Nanobody swaps at the effector-binding domain of an AraC-type protein

The target is an AraC effector-binding domain-containing protein from an Actinomycetes bacterium. The site on it poses a mixed chemical problem. Greasy and aromatic residues (Tyr83, Val86, Phe90, Phe134, Phe148) lie close to charged ones (Glu51, Glu88, Arg127, Glu135), and loops at Gly87 and Pro144 to Pro147 expose backbone. A binder has to bury the first group without stranding the second. The binder is a nanobody, and residues are numbered sequentially along each chain. All structures here are computed models, and every binding outcome is an estimate from predicted interfaces, not a laboratory measurement.

Target sequence: MKPGFPGHTNPQEFRTPTWAERDTVCVVIHPELIDLQATPAVVTHHTTDAEHLTELFDEGFEALYTRLAAAGVAPTGAPFARYLSVGEIFEVELGVPTSEASSIPTVDLPECQAARLRYVGPYEGLRDACAQLFEWIGEYGRHPAGPFWESYVTDPRTEPDPAKRITDIYVPLAG

Starting nanobody: EVQLVESGGGLVQAGGSLRLSCVASGIKIFGNIMAWYRQPPGNERDWVATIFLDMENYADSVKGRFTVSRDNAKNTLYLQMNSLEPEDTATYYCWDRFNNIWGQGTLVTVSS

The predicted pose of the binder on its target:
Amino acid sequence: MKPGFPGHTNPQEFRTPTWAERDTVCVVIHPELIDLQATPAVVTHHTTDAEHLTELFDEGFEALYTRLAAAGVAPTGAPFARYLSVGEIFEVELGVPTSEASSIPTVDLPECQAARLRYVGPYEGLRDACAQLFEWIGEYGRHPAGPFWESYVTDPRTEPDPAKRITDIYVPLAG
Amino acid sequence: EVQLVESGGGLVQAGGSLRLSCVASGIKIFGNIMAWYRQPPGNERDWVATIFLDMENYADSVKGRFTVSRDNAKNTLYLQMNSLEPEDTATYYCWDRFNNIWGQGTLVTVSS
């Protein structure tokens, strides 16, 4: 079992003002259209304000993996965070893919066509990668349909180099 | 240096419309969590709307009347305010969550 996800989609690692230079983009973008099958996962639903979002990821994934271990349920894929809504209060679904084991209820990540981007690099560039994927979807003539999610493919304990970190971004598409 | 500059406020009669702008420099608005807040006279700042990528959400008091949007080419955040009511009178601020930067505010006064 992985001990908790590092919990940084970025704000804490992003205290240096590299973003002040406007044109600095550390993104390799090779978006693709894919067909996703429904993927069962054990999820927890969270509400928090924007100020405490990083703490939610750190504590939420740790709690989720602890629950899976206690129930004897094995992960089948990388953990993910799915943004259900943003506002004064954020709704975030944290999850770990599993088999359809009967010891813990699962929900499905959707069966849909999606835009997918494999981002390789430190979390500081993840927001720009995500934004570029949404721009690409629009330029491609498509529209997002429903919450997007980030799948944190690499384990920081076995791959500590941020330049080699892999995060897959999935955006469900409308019709 | 990150700066946010609001404009478009003014005096408007109830039922009217205004469009506020927030021009950002030093950051890209797209990809950040951006929000509008308002501060009624003598009160604390209240959340109005948030936009992040393709997601947006609104306070119940403005839902259906206000629309947040952005123009990425101009690096500008907008708040379209329709069906204005006297209770909408406030100084409106834009906010960049990640840098915790506020604009100077733009005053909207709605007369009855």

In the starting model, CDR2 covers the greasy patch with Phe52, Leu53 and Met55, CDR1 adds Phe30 and Ile33, and CDR3 brings Arg97 and Phe98. This is the first baseline. Each design below is compared with the baseline of its moment.

1. This design puts serine in place of Gly26, histidine in place of Lys28 and glycine in place of Asp54. In the baseline, Gly26 and Lys28 have no steady partner on the target, while Asp54 in CDR2 rests on the target's Phe134 and Pro144. With these swaps, the binder is predicted to bind the target less tightly, so the baseline stays. The model gives no reliable placement for the new side chains. Glycine has no side chain to replace the Asp54 contacts, which may contribute, but the three swaps cannot be separated.

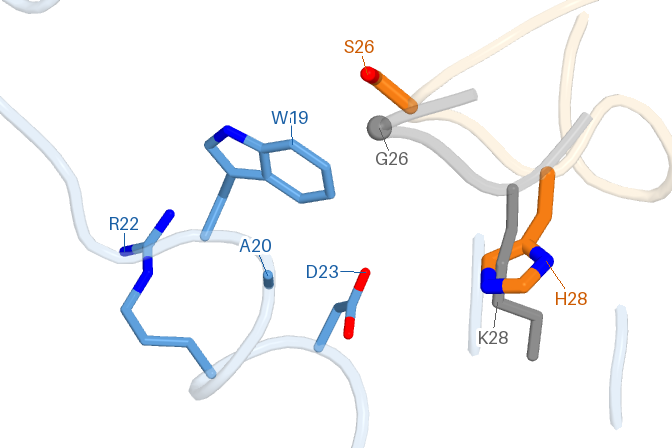
Serine in place of Gly26 and histidine in place of Lys28 (old side chains gray, new ones orange), with the target's Trp19, Ala20, Arg22 and Asp23 in blue. Only one of the repeated predictions is pictured each time, with dashes for its possible hydrogen bonds; the text counts only contacts that most of the models share.

2. Consider lysine in place of Gly31, asparagine in place of Thr50 and glutamate in place of Leu53. Gly31 only grazes the target's Arg127 and Ala131. Thr50 sits on Gly87 and hydrogen-bonds to its backbone, and Leu53 is buried against Cys130, Ala131, Phe134 and Phe148. Relative to the baseline, the affinity of this binder is predicted to be lowered, and the baseline is kept. No trustworthy pose emerges. A likely contributor is the charged glutamate, which suits a greasy pocket poorly.

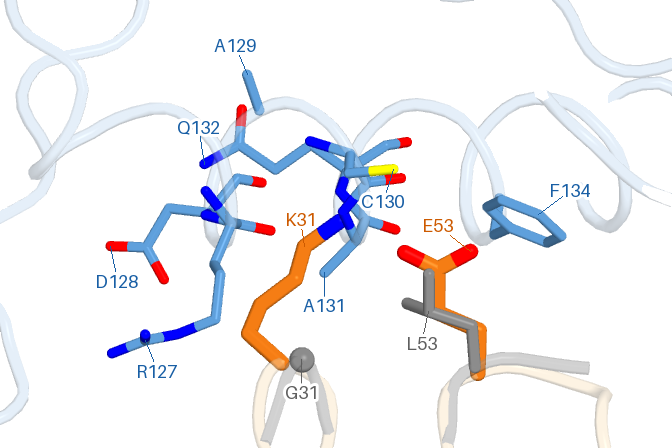
Glutamate in place of Leu53 and lysine in place of Gly31, laid onto the earlier design's pose, with the target's Arg127, Asp128, Ala129, Cys130, Ala131, Gln132 and Phe134.

3. Here a single swap puts leucine in place of Met55, the CDR2 residue that lies against the target's Tyr83, Val86 and Phe148. With it applied, binding to the target is presumably reduced, and the baseline does not change. The new side chain has no dependable position in the model. Both residues are greasy and similar in size, so simple chemistry does not explain the drop.

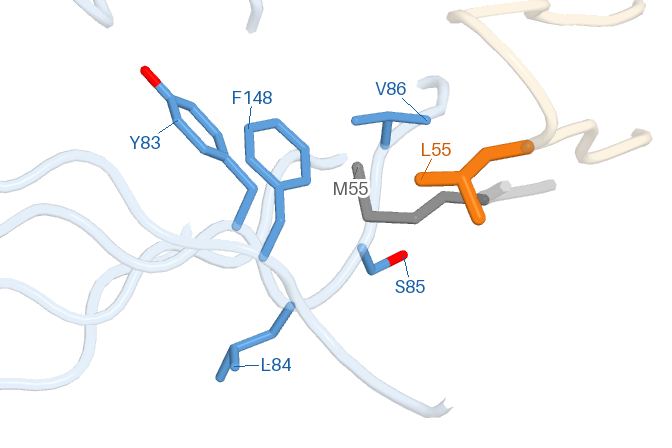
Leucine in place of Met55, with the target's Tyr83, Leu84, Ser85, Val86 and Phe148.

4. This design has arginine in place of Lys28, a CDR1 residue with no lasting contact in the baseline. For binding to the target, the swap is predicted to be beneficial, and this design becomes the new baseline. Arg28 now forms salt bridges with the target's Asp128 and Glu135, and the whole binder shifts somewhat on the surface. The positive charge is unchanged, so the gain probably reflects arginine's larger charged group reaching acidic partners that lysine did not hold.

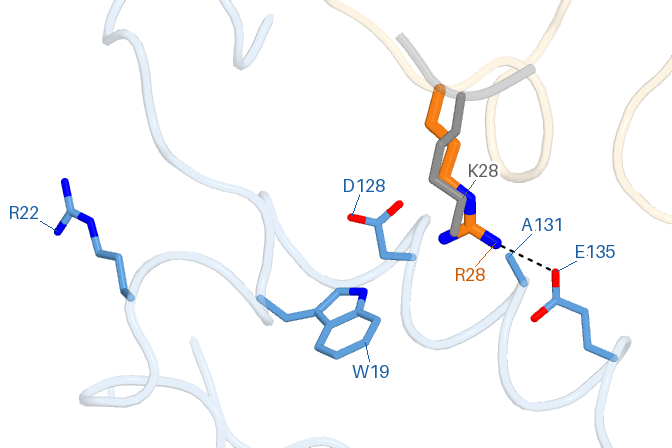
Arginine in place of Lys28, with the target's Trp19, Arg22, Asp128, Ala131 and Glu135.

5. Next come methionine in place of Phe30, serine in place of Asn32 and tryptophan in place of Asp54. Phe30 lies on the target's Ala131 and Glu135, Asn32 makes slight contact with Arg127, and Asp54 rests on Phe134 and Pro144. With these swaps, the binder is predicted to bind the target far less tightly, and the baseline holds. The model cannot place the new residues with confidence. Tryptophan is much bulkier than aspartate and may not fit, though the blame could lie with any of the three.

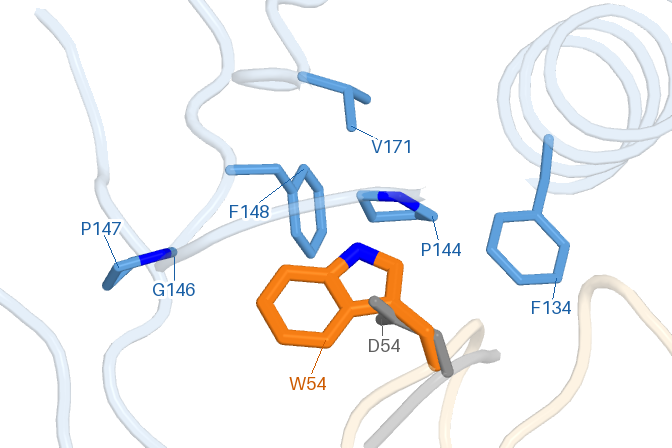
Tryptophan in place of Asp54, with the target's Phe134, Pro144, Gly146, Pro147, Phe148 and Val171.

6. Consider threonine in place of Ile27, aspartate in place of Gly31 and tryptophan in place of Phe98. Ile27 has no steady target contact, Gly31 lightly meets Arg127 and Ala131, and Phe98 in CDR3 stacks its bulk on Arg127. Relative to the baseline, the affinity is predicted to be greatly lowered, so nothing is carried forward. The pose is uncertain throughout. An aspartate near Arg127 looks favorable by charge alone, so the contacts leave this result unexplained.

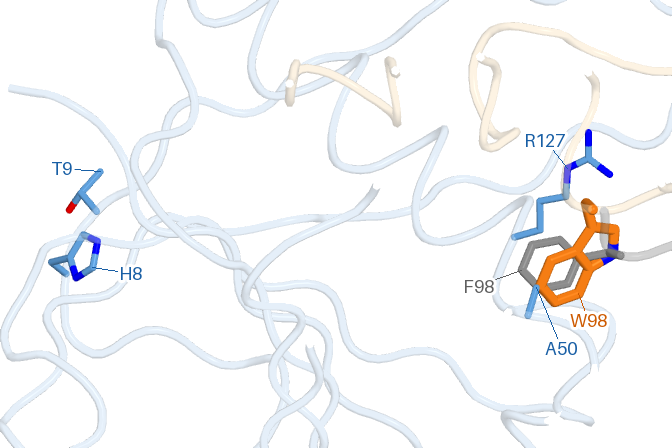
Tryptophan in place of Phe98, with the target's His8, Thr9, Ala50 and Arg127.

7. This design combines leucine in place of Phe30, tyrosine in place of Thr50 and phenylalanine in place of Leu53. Phe30 covers the target's Ala131 and Glu135, Thr50 touches Val86 and Gly87 and hydrogen-bonds to the Gly87 backbone, and Leu53 fills the pocket of Cys130, Ala131, Phe134 and Phe148. With the three applied, binding to the target is presumably enhanced, and this is the new baseline. The pose shifts again. Leu30 adds Phe134, Tyr50 lies on Gly87 and Glu88, and Phe53 keeps the same pocket. Elsewhere, the backbone of Gly31 hydrogen-bonds to Arg127, Phe52 reaches Phe90 and Arg97 forms a salt bridge with Glu51, while Trp47 loses Gly87 and Glu88. More aromatic surface in CDR2 may help, but the gain belongs to the set.

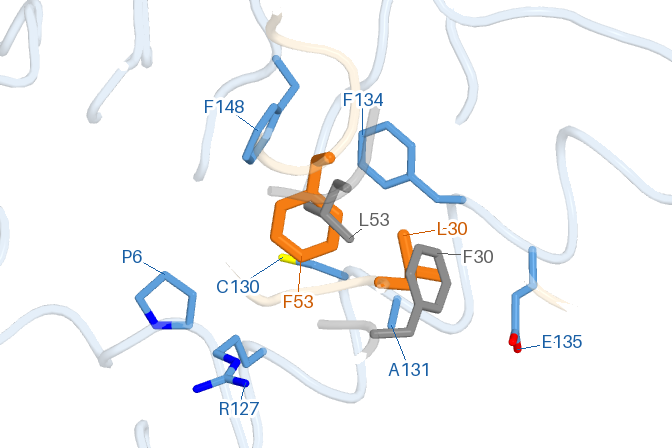
Phenylalanine in place of Leu53 and leucine in place of Phe30, with the target's Pro6, Arg127, Cys130, Ala131, Phe134, Glu135 and Phe148.

8. Now phenylalanine goes in place of Leu30, restoring the original residue at that position alone. Leu30 packs against the target's Ala131, Phe134 and Glu135. For binding to the target, the swap is predicted to be harmful, and the baseline keeps its leucine. Phe30 meets the same target residues, but the hydrogen bond from the Gly31 backbone to Arg127 disappears. The larger ring perhaps disturbs its neighbor.

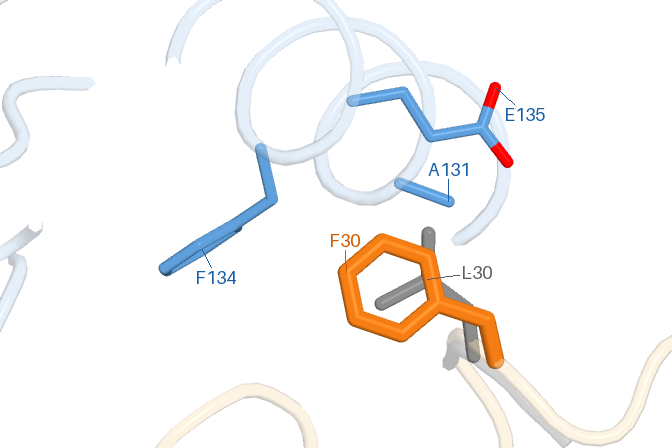
Phenylalanine in place of Leu30, with the target's Ala131, Phe134 and Glu135.

9. Leucine in place of Met55 returns, this time in the changed surroundings. Met55 now touches the target's Tyr83, Ser85 and Val86. With this swap, the binder is predicted to bind the target more tightly, and it becomes the new baseline. Leu55 keeps those neighbors and adds Leu84, although Phe52 lets go of Phe90. The same swap is predicted to hurt in the earlier background, so its value seems to depend on the residues and pose around it.

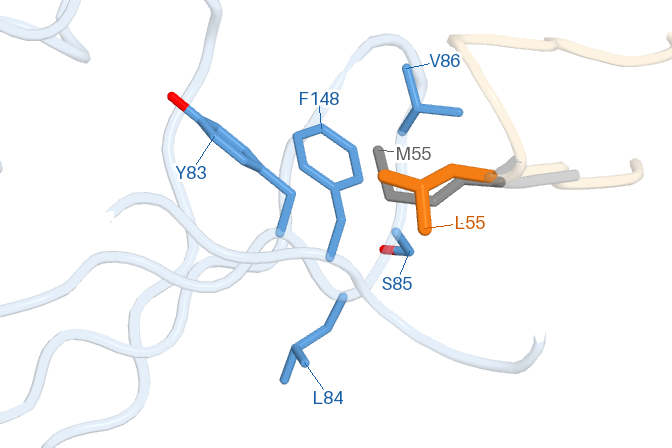
Leucine in place of Met55, with the target's Tyr83, Leu84, Ser85, Val86 and Phe148.

10. Consider lysine in place of Tyr50, which lies over the target's Val86, Gly87 and Glu88. Relative to the baseline, the affinity is predicted to be greatly lowered, and tyrosine stays. On paper, Lys50 does well: a salt bridge with Glu88, a hydrogen bond to the Gly87 backbone and packing on Gly87. Phe52 also regains Phe90, and Asn57 touches Gly87. Against that, the contact with Val86 goes, as does a hydrogen bond from Tyr37 to Glu88. The new polar contacts apparently do not repay the lost aromatic surface.

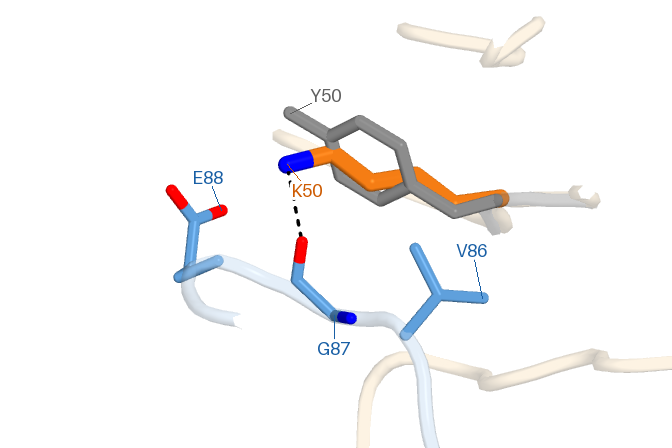
Lysine in place of Tyr50, with the target's Val86, Gly87 and Glu88.

11. This design has leucine in place of Phe52, which packs on the target's Val86. With the swap applied, binding to the target is presumably reduced, and the baseline stands. Leu52 touches both Val86 and Phe90, and Leu55 trades Ser85 for Phe148, so the contact pattern does not account for the loss. The missing aromatic ring is one possible reason.

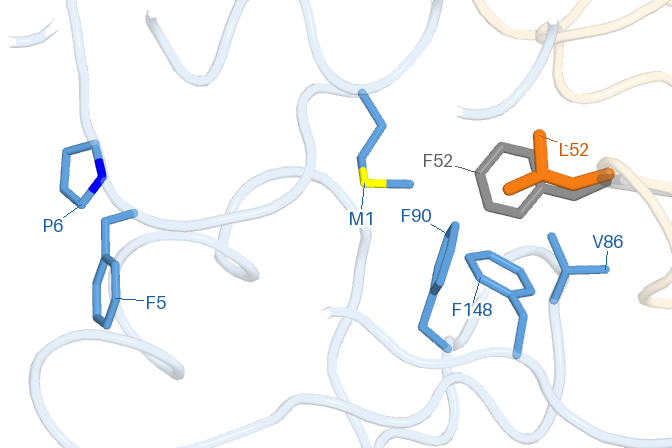
Leucine in place of Phe52, with the target's Met1, Phe5, Pro6, Val86, Phe90 and Phe148.

12. Three swaps come together: methionine in place of Tyr50, glycine in place of Phe52 and valine in place of Phe98. The old residues cover Val86, Gly87 and Glu88 (Tyr50), Val86 (Phe52) and Arg127 (Phe98) on the target. For binding to the target, the set is predicted to be very harmful, and the baseline is retained. The model finds no convincing pose. All three swaps remove an aromatic ring, which probably costs buried surface, but their shares are unknown.

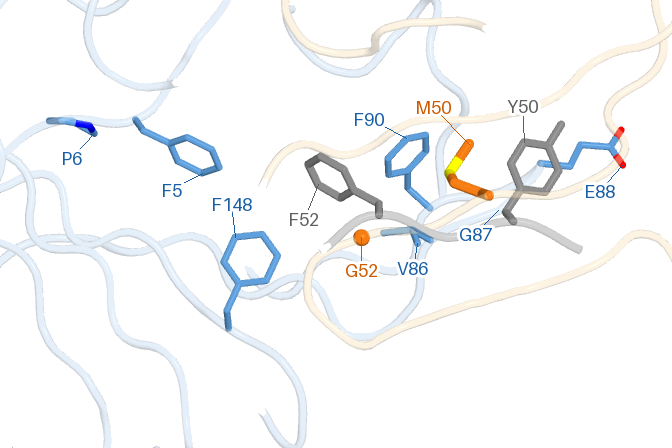
Methionine in place of Tyr50 and glycine in place of Phe52, with the target's Phe5, Pro6, Val86, Gly87, Glu88, Phe90 and Phe148.

13. Asparagine in place of Gly31 is paired with isoleucine in place of Phe52. Gly31 brushes the target's Arg127, and Phe52 lies on Val86. With both swaps, the binder is predicted to bind the target far less tightly, and the baseline is unchanged. Neither new side chain can be placed reliably. Isoleucine is greasy but not aromatic, which may matter at position 52, and the asparagine may add to the damage.

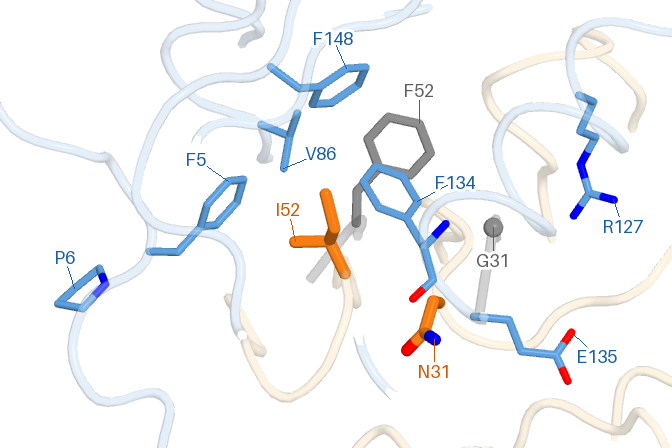
Isoleucine in place of Phe52 and asparagine in place of Gly31, with the target's Phe5, Pro6, Val86, Arg127, Phe134, Glu135 and Phe148.

14. Consider tryptophan in place of Asn57, whose side chain hydrogen-bonds to the backbone of the target's Val86. Relative to the baseline, the affinity is predicted to be greatly lowered, and asparagine remains. The model offers no firm position for the tryptophan. It is far larger than asparagine and probably cannot take over its compact polar role.

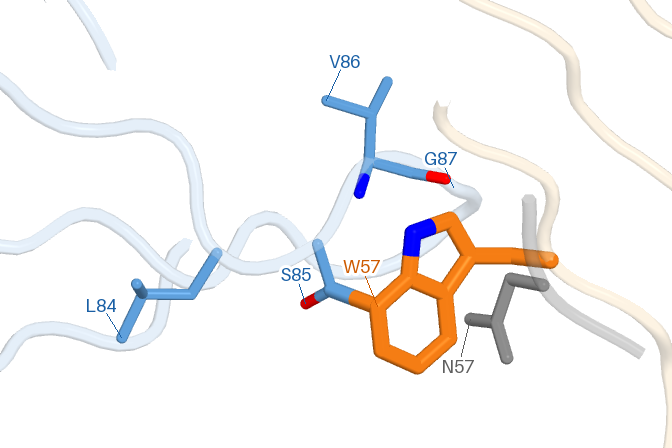
Tryptophan in place of Asn57, with the target's Leu84, Ser85, Val86 and Gly87.

15. Tyrosine in place of Asn57 tests the same spot, and the same hydrogen bond to the Val86 backbone, with a ring that carries a hydroxyl. With this swap applied, binding to the target is presumably much reduced, and the baseline stays. Again the pose is unreliable. Tyrosine can hydrogen-bond, so size looks like the more likely obstacle here.

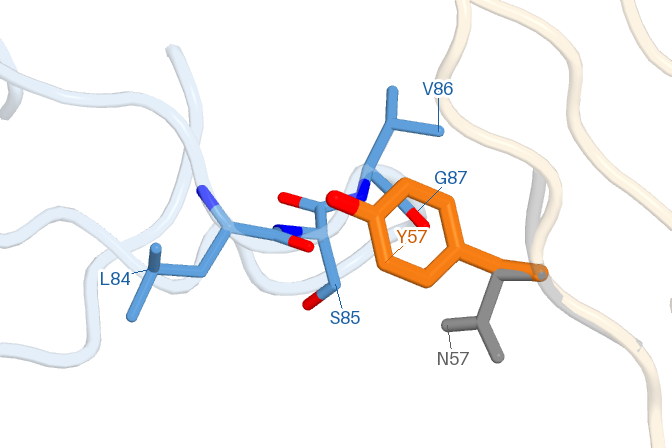
Tyrosine in place of Asn57, laid onto the earlier design's pose, with the target's Leu84, Ser85, Val86 and Gly87.

16. This design joins asparagine in place of Asp54 with isoleucine in place of Glu56. Asp54 rests on the target's Phe134 and Pro144, and Glu56 barely meets Val86. For binding to the target, the pair is predicted to be beneficial, and it becomes the new baseline. Asn54 keeps both neighbors and adds a hydrogen bond to the Gly146 backbone, while Ile56 still only skims Val86. Phe52 regains Phe90 and Leu55 gains Phe148, though Tyr37 loses its hydrogen bond to Glu88. Removing two negative charges near an acidic surface may help, but the swaps are not tested apart.

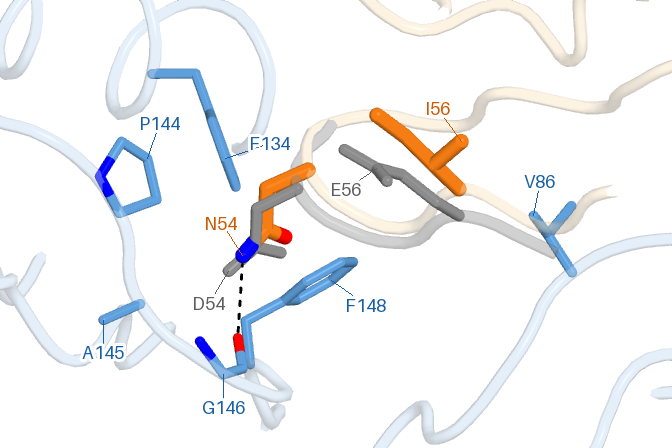
Asparagine in place of Asp54 and isoleucine in place of Glu56, with the target's Val86, Phe134, Pro144, Ala145, Gly146 and Phe148.

The design from paragraph 16 is the overall best, and its predicted binding is far better than that of the starting nanobody.

Final nanobody: EVQLVESGGGLVQAGGSLRLSCVASGIRILGNIMAWYRQPPGNERDWVAYIFFNLINYADSVKGRFTVSRDNAKNTLYLQMNSLEPEDTATYYCWDRFNNIWGQGTLVTVSS

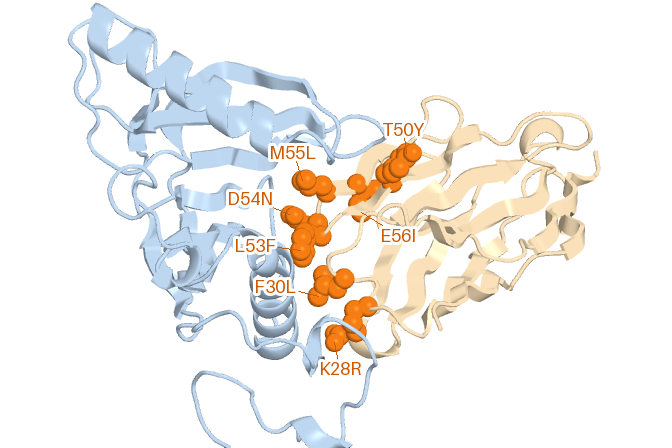
The whole final complex, with the target in pale blue, the binder in pale orange and the side chains that differ from the start as orange spheres.

What this target wants from a binder

The predictions favor a greasy, largely aromatic CDR2. Position 53 fills the pocket of Cys130, Ala131, Phe134 and Phe148. Phenylalanine serves there, though it arrives with other swaps, and glutamate appears only in a losing set. Position 52 favors phenylalanine against Val86 and Phe90: leucine alone is worse, and isoleucine and glycine fail in company. Position 50 favors tyrosine over lysine, even though lysine finds Glu88. Leucine at 55 helps only once its surroundings have changed.

Polar groups are favored where they are compact and have a partner. Asn57 reaches the Val86 backbone, and large rings there are predicted to be very costly. Asn54 reaches the Gly146 backbone, with its benefit shared with Ile56.

In CDR1, arginine at 28 is favored over lysine and pairs with Glu135, while leucine at 30 is favored over phenylalanine in the later background. Gly31 is best left alone for now, since every replacement sits in a losing set, never by itself. The same caution covers Phe98, which packs on Arg127. Arg97, paired with Glu51, is never varied.

The predictions advise against charge in the greasy pocket, bulk at position 57 and trading aromatic surface for a new salt bridge at position 50.